Scientist: The target is YcfA-like protein, from Bacteria.

Target sequence: MHPNKHIRAAIKYAVSMGWRVKQPASHAYCRLLCSHGHRLCKFSVWSTPRNPEDHARDIVRRVNQCPGGLPDDA

Starting nanobody, numbered straight along the chain: DVQLVESGGGLVQPGGSLRLSCAASGRTDDIVLSGWFRQAPGKAREFVVAITSVGITHDAVSLEGRFTISRDNAKNTVYLQINSLRPEDTAVYYCASGDPTDYFDFDGPGGYDYWGQGTLVTVSS

The structures and the effects on binding discussed here are all computed: a model predicts each complex, and its confidence in the interface decides how an edit is judged, with no measurement behind it. The first step is V54R + T101F, in the second and third binding loops (CDR2 and CDR3). How does the pair compare with the starting design?

Colleague: V54R + T101F is superior by the score, so it becomes the reference. V54 only grazes the target's S16 and M17, while R54 packs against Y13, S16 and M17 and hydrogen-bonds with S16. T101 has slight contact with M1 and Y29; F101 packs on M1. Both new side chains are larger and probably cover more of the target, but the pair can't tell us which one matters more.

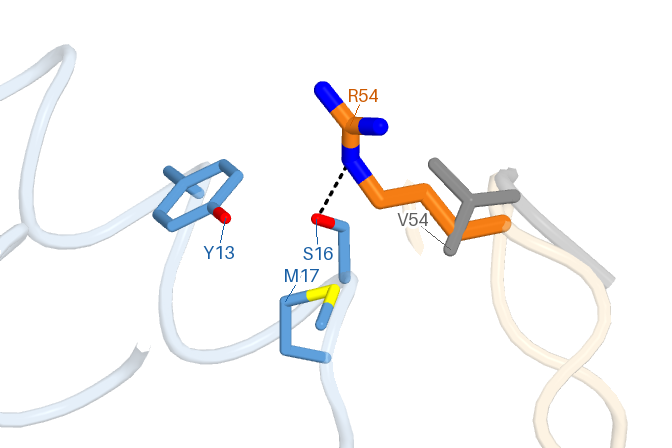
V54R, with the old side chain in gray, the new one in orange and the target's Y13, S16 and M17 in blue. The close-ups each come from a single predicted structure, whose polar contacts are dashed; some don't hold up in repeat predictions, and the text doesn't count them.

Scientist: Next, D29S + D99R, one edit in CDR1 and one in CDR3. What happens?

Colleague: This step scores far below the reference, which stays as it is. In the reference, both aspartates lie near the target's K12, though with only light contact. With the edits, the model finds no binding arrangement it trusts. A likely reason is charge: D29S removes a negative group near a lysine, and D99R puts a positive one there. The two effects can't be separated.

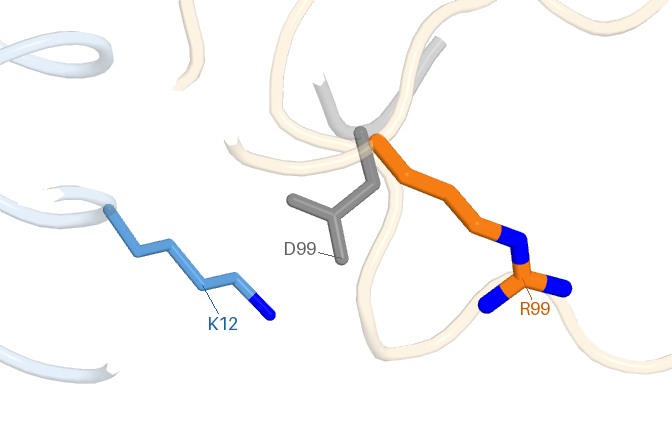
D99R, laid onto the earlier design's pose, beside the target's K12.

Scientist: And Y103R + F106V, both in CDR3?

Colleague: The pair scores above the reference and replaces it. Y103 packs on K22, Q23, P24 and C30 of the target. R103 gives up that patch, packs on Y29 and makes a hydrogen bond to Q23 through its own backbone. V106 still packs on R20, as F106 did. Nearby, F104 loses its contacts with V15 and V21, but D105 gains V21 and D107 forms a salt bridge with R20. That new charge pairing may help offset the losses, though neither edit can claim the gain alone.

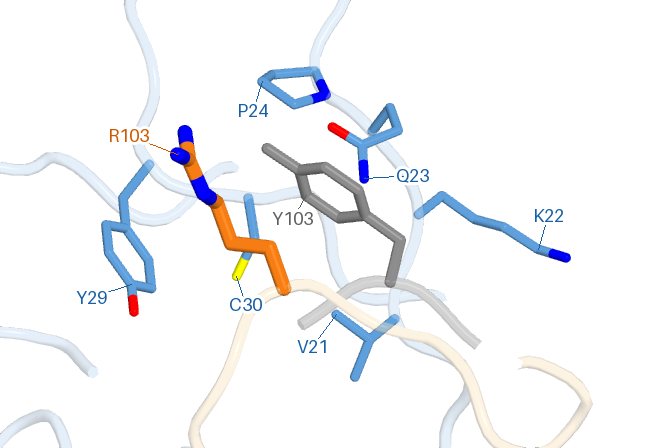
Y103R, with the target's V21, K22, Q23, P24, Y29 and C30.

Scientist: Now I56T + F104L, in CDR2 and CDR3. Better or worse?

Colleague: Far inferior by the score, so the reference holds. I56 packs on the target's M17 and G18, and F104 lightly meets V21. The edited version has no dependable predicted pose. Threonine is more polar than isoleucine and leucine lacks phenylalanine's ring, so both edits probably weaken greasy contact. Their shares remain unknown.

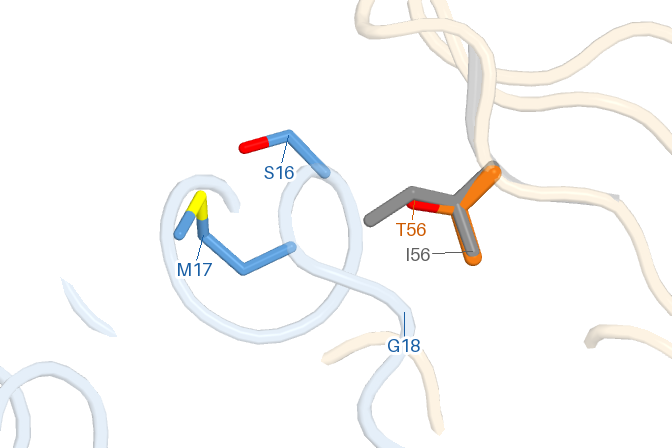
I56T, laid onto the earlier design's pose, near the target's S16, M17 and G18.

Scientist: What if position 56 stays greasy, as in L33F + I56L?

Colleague: That also falls far below the reference, which is kept. L33, in CDR1, has no steady contact with the target at this stage, while I56 still rests on M17 and G18. Once again the predicted complex can't be relied on. Leucine is as greasy as isoleucine, so polarity can't be the whole story; the side chain's shape may count too, or the bulkier F33 may be to blame.

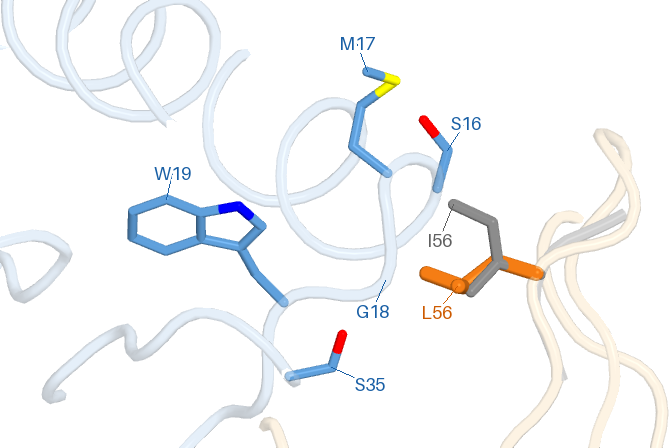
I56L, laid onto the earlier design's pose, near the target's S16, M17, G18, W19 and S35.

Scientist: T52N, in CDR2, comes by itself. Does it help?

Colleague: No, it scores far below the reference, which doesn't change. T52 packs on the target's S16, and its side chain hydrogen-bonds to that residue's backbone. N52 leaves the model without a convincing pose. Asparagine is also polar, so losing polarity isn't the problem; its larger size may fit poorly. Since nothing else changes, the drop belongs to this edit.

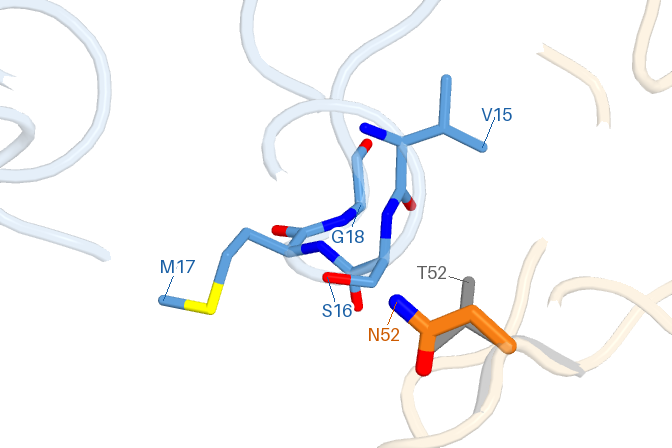
T52N, laid onto the earlier design's pose, near the target's V15, S16, M17 and G18.

Scientist: Then R54M + H58Y, both in CDR2?

Colleague: This pair is far inferior by the score and isn't carried forward. R54 packs on Y13, S16 and M17 and hydrogen-bonds with S16, while H58 packs on G18. With both replaced, no credible interface is predicted. Methionine can't keep arginine's charge, and tyrosine is bulkier than histidine beside a small glycine. Either change could be responsible.

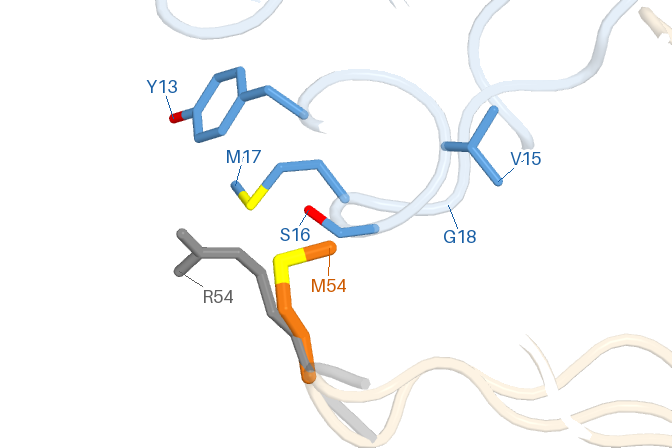
R54M, laid onto the earlier design's pose, near the target's Y13, V15, S16, M17 and G18.

Scientist: How about S53A + F101W?

Colleague: Far below the reference again, so nothing moves. S53, in CDR2, just brushes S16, whereas F101 packs on the target's M1, R8 and I11. The edited design gets no trustworthy placement. Tryptophan is aromatic like phenylalanine but larger, so crowding is possible; the contacts don't settle it, and S53A changes at the same time.

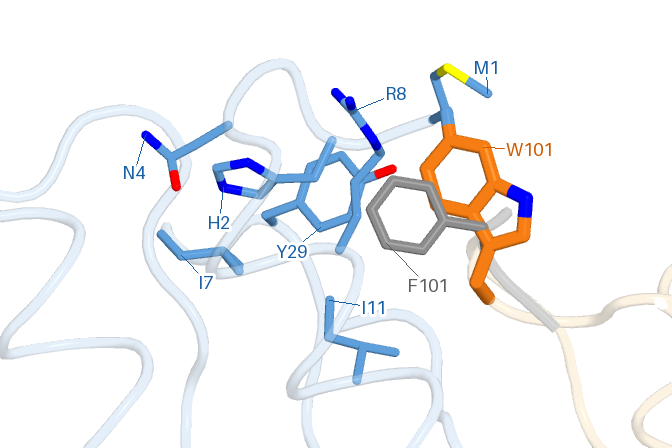
F101W, near the target's M1, H2, N4, I7, R8, I11 and Y29.

Scientist: F101Y tests the same position alone. Is it any different?

Colleague: It's level with the reference by the score, so F101 stays. Y101 keeps its packing on M1 but loses R8 and I11. Tyrosine preserves the aromatic ring, and the lost contacts seem to matter little to the prediction.

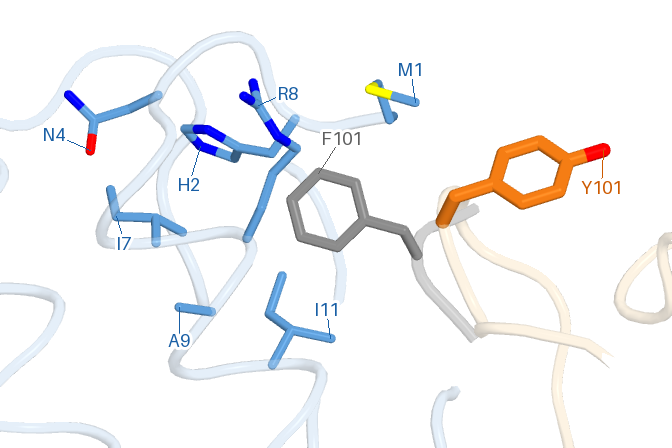
F101Y, near the target's M1, H2, N4, I7, R8, A9 and I11.

Scientist: V106P, in CDR3, is another single edit. Where does it land?

Colleague: Far below the reference, which is retained. V106 packs on the target's R20, and with P106 the model no longer commits to a pose. Proline is greasy too, so the likelier trouble is its stiff backbone, which may not suit this stretch of the loop.

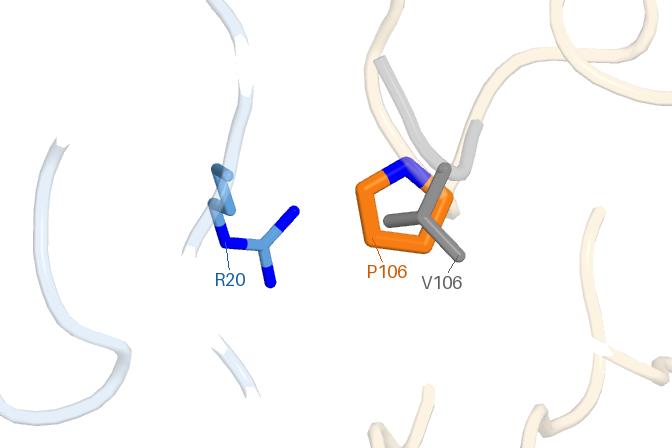
V106P, beside the target's R20.

Scientist: What does D102F + D107T do to the acids of CDR3?

Colleague: It's far inferior by the score, and the reference survives. D102's side chain hydrogen-bonds to the backbone of M1, and D107 forms a salt bridge with R20. Neither phenylalanine nor threonine carries a negative charge, which probably hurts, and the predicted interface loses all confidence. The blame can't be divided.

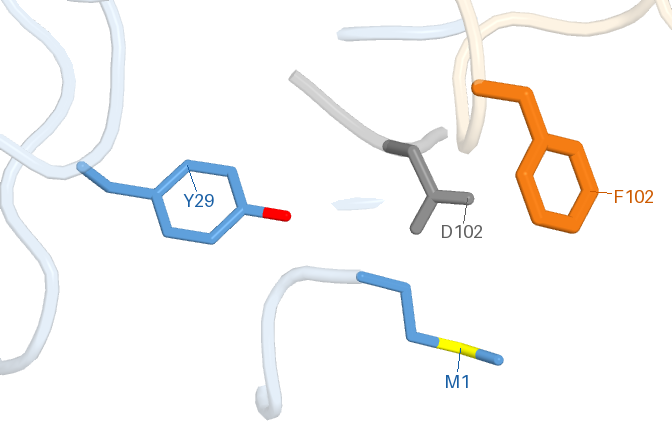
D102F, near the target's M1 and Y29.

Scientist: R54M returns, now as R54M + F101P. Does the new partner matter?

Colleague: This combination is superior by the score and becomes the reference. M54 keeps S16 and M17 but gives up Y13 and the hydrogen bond with S16. P101 has no steady contact, where F101 had M1, R8 and I11. Elsewhere, the backbone of P100 hydrogen-bonds to K12, the side chain of R103 does so to the backbone of Y29, and F104 packs on V15. Against that, V32 and P100 leave V15, and D105 no longer packs on R20. The contacts don't clearly explain the gain, but they do show that M54 can be tolerated.

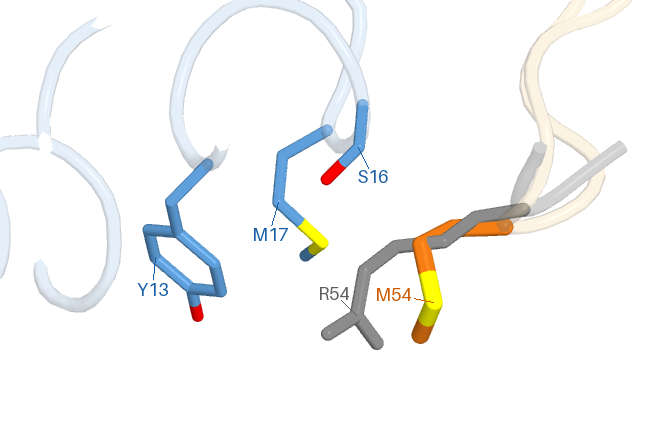
R54M, with the target's Y13, S16 and M17.

Scientist: Next to it, P100A is tried alone. What's the result?

Colleague: P100A scores above the reference and takes its place. P100's backbone hydrogen bond to K12 disappears, and A100 itself has no steady contact. Its neighbours rearrange: the backbones of D30 and D99 now hydrogen-bond to K12, and L33 packs on V15. The D99 salt bridge with K12 is lost, as are D102's packing on I11 and R103's on C30. The smaller alanine may simply give the surrounding residues room to settle.

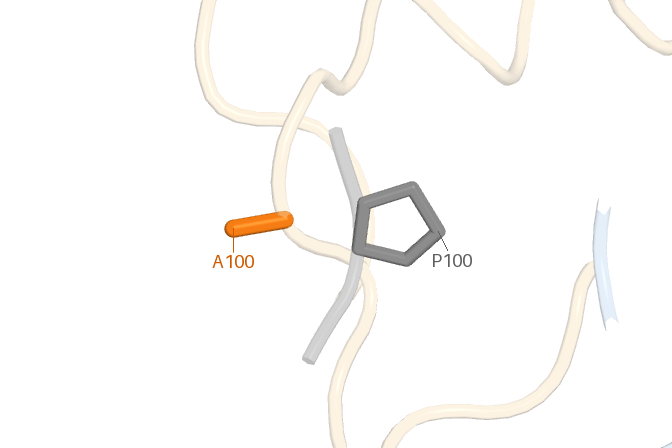
P100A, with the old binder laid onto the new pose and no target residue close enough to be drawn.

Scientist: L33K + D105S changes one greasy residue and one acid. How does it fare?

Colleague: Far below the reference, which remains. L33 packs on V15. D105 packs on R20 and V21, forms salt bridges with R20 and K22, and hydrogen-bonds to the backbone of V21. The edited pair yields no believable complex. Serine can't replace the negative charge facing those two basic residues, a probable cause, though L33K may contribute.

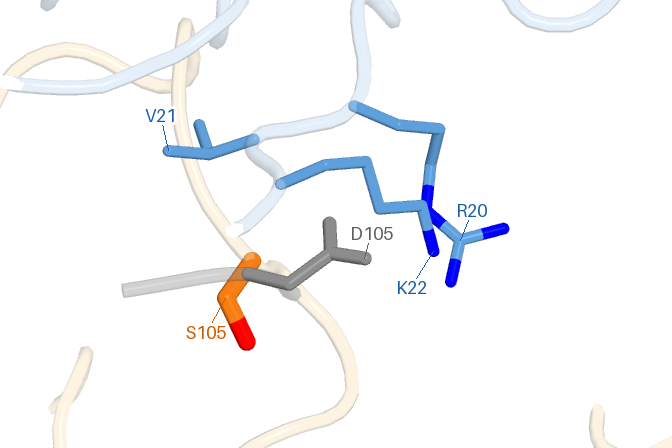
D105S, laid onto the earlier design's pose, near the target's R20, V21 and K22.

Scientist: And P101T + R103F, both in CDR3?

Colleague: Far inferior by the score, so both are dropped. P101 packs on V15, while T101 moves to M1. R103 packs on Y29; F103 covers Q23, Y29 and C30. A100 also picks up V15. Yet the backbone hydrogen bonds from D30 and D99 to K12 vanish, as does D102's packing on M1. Those losses may outweigh the extra aromatic contact, but the pair hides which edit causes them.

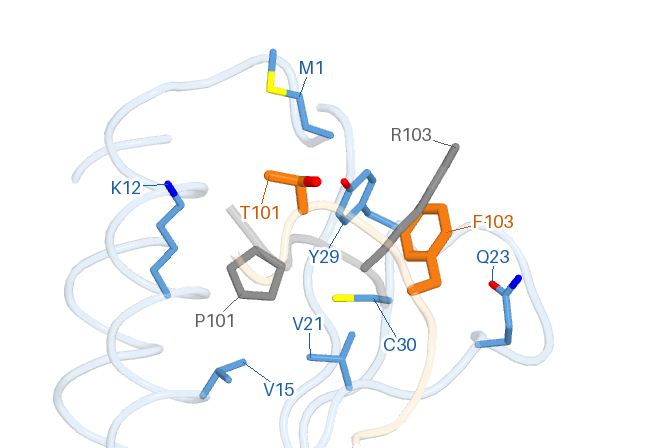
P101T and R103F, near the target's M1, K12, V15, V21, Q23, Y29 and C30.

Scientist: M54R + D105S revisits two positions. Does arginine make up for the serine?

Colleague: It doesn't: the step scores far below the reference, which stands. R54 regains Y13 and the hydrogen bond with S16, and D102 gains I11. But S105 only skims V21 and K22, so both of D105's salt bridges go, and D107 loses its own with R20. The missing negative charge is the likeliest reason.

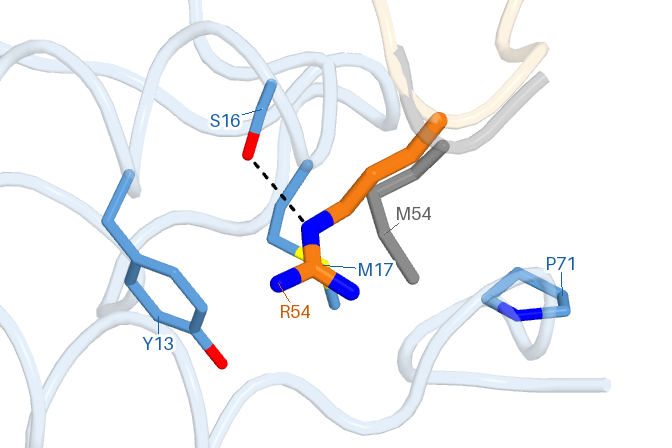
M54R, near the target's Y13, S16, M17 and P71.

Scientist: What about S53N + D102N?

Colleague: It's inferior by the score, though not drastically, and the reference is unchanged. N53 touches S16 as lightly as S53 does. D102 hydrogen-bonds to the backbones of M1 and H2 and with Y29, and packs on M1 and Y29; N102 has only faint contact with I11, V21 and Y29. Asparagine is polar but uncharged, which may be part of the problem. P101 also shifts from V15 to I11 and K12, and M54 leaves M17.

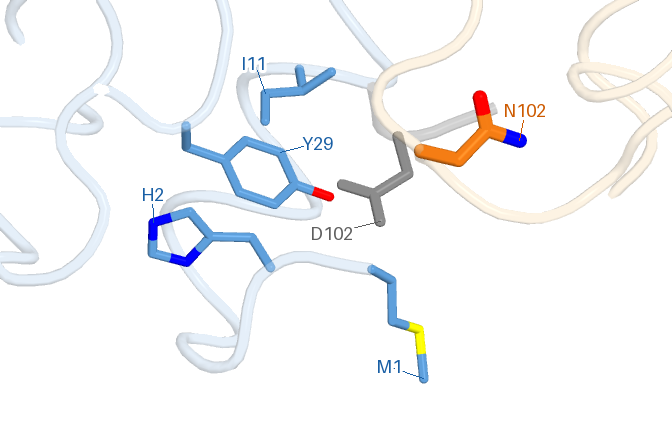
D102N, near the target's M1, H2, I11 and Y29.

Scientist: So which design comes out on top overall?

Colleague: The one set by P100A. It differs from the start by V54M, P100A, T101P, Y103R and F106V, and it's far superior to it by the score.

Final design: DVQLVESGGGLVQPGGSLRLSCAASGRTDDIVLSGWFRQAPGKAREFVVAITSMGITHDAVSLEGRFTISRDNAKNTVYLQINSLRPEDTAVYYCASGDAPDRFDVDGPGGYDYWGQGTLVTVSS

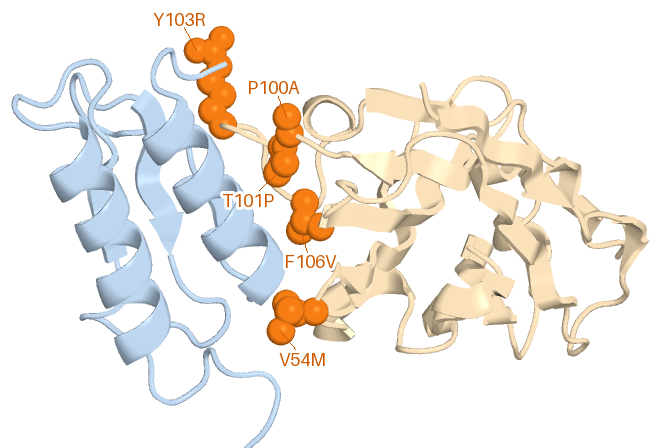
The whole final complex, with the target in pale blue, the binder in pale orange and the side chains that differ from the start as orange spheres.

Scientist: What does this target want from a binder?

Colleague: The predictions favor acids in CDR3 facing the target's basic strand. D105 meets R20 and K22, D107 meets R20, and D102 holds the M1, H2 and Y29 edge. Every step that removes one of these acids scores lower, although always alongside another edit. Near K12, acids at 29 and 99 also look safer than the serine and arginine tried together.

In CDR2, keep T52 against S16; that lesson comes from a single edit. I56 on M17 and G18 looks worth keeping, as does H58 on G18, but those warnings come from pairs. Position 54 accepts arginine or methionine, depending on its partners.

Small residues suit two spots in CDR3: alanine at 100, and valine at 106 against R20, where proline should be avoided. Arginine at 103 appears only in favored designs, though never tested alone. At 101, phenylalanine and tyrosine score alike, and proline serves in the final design. The broader caution is that added bulk or extra contacts don't by themselves bring a better prediction.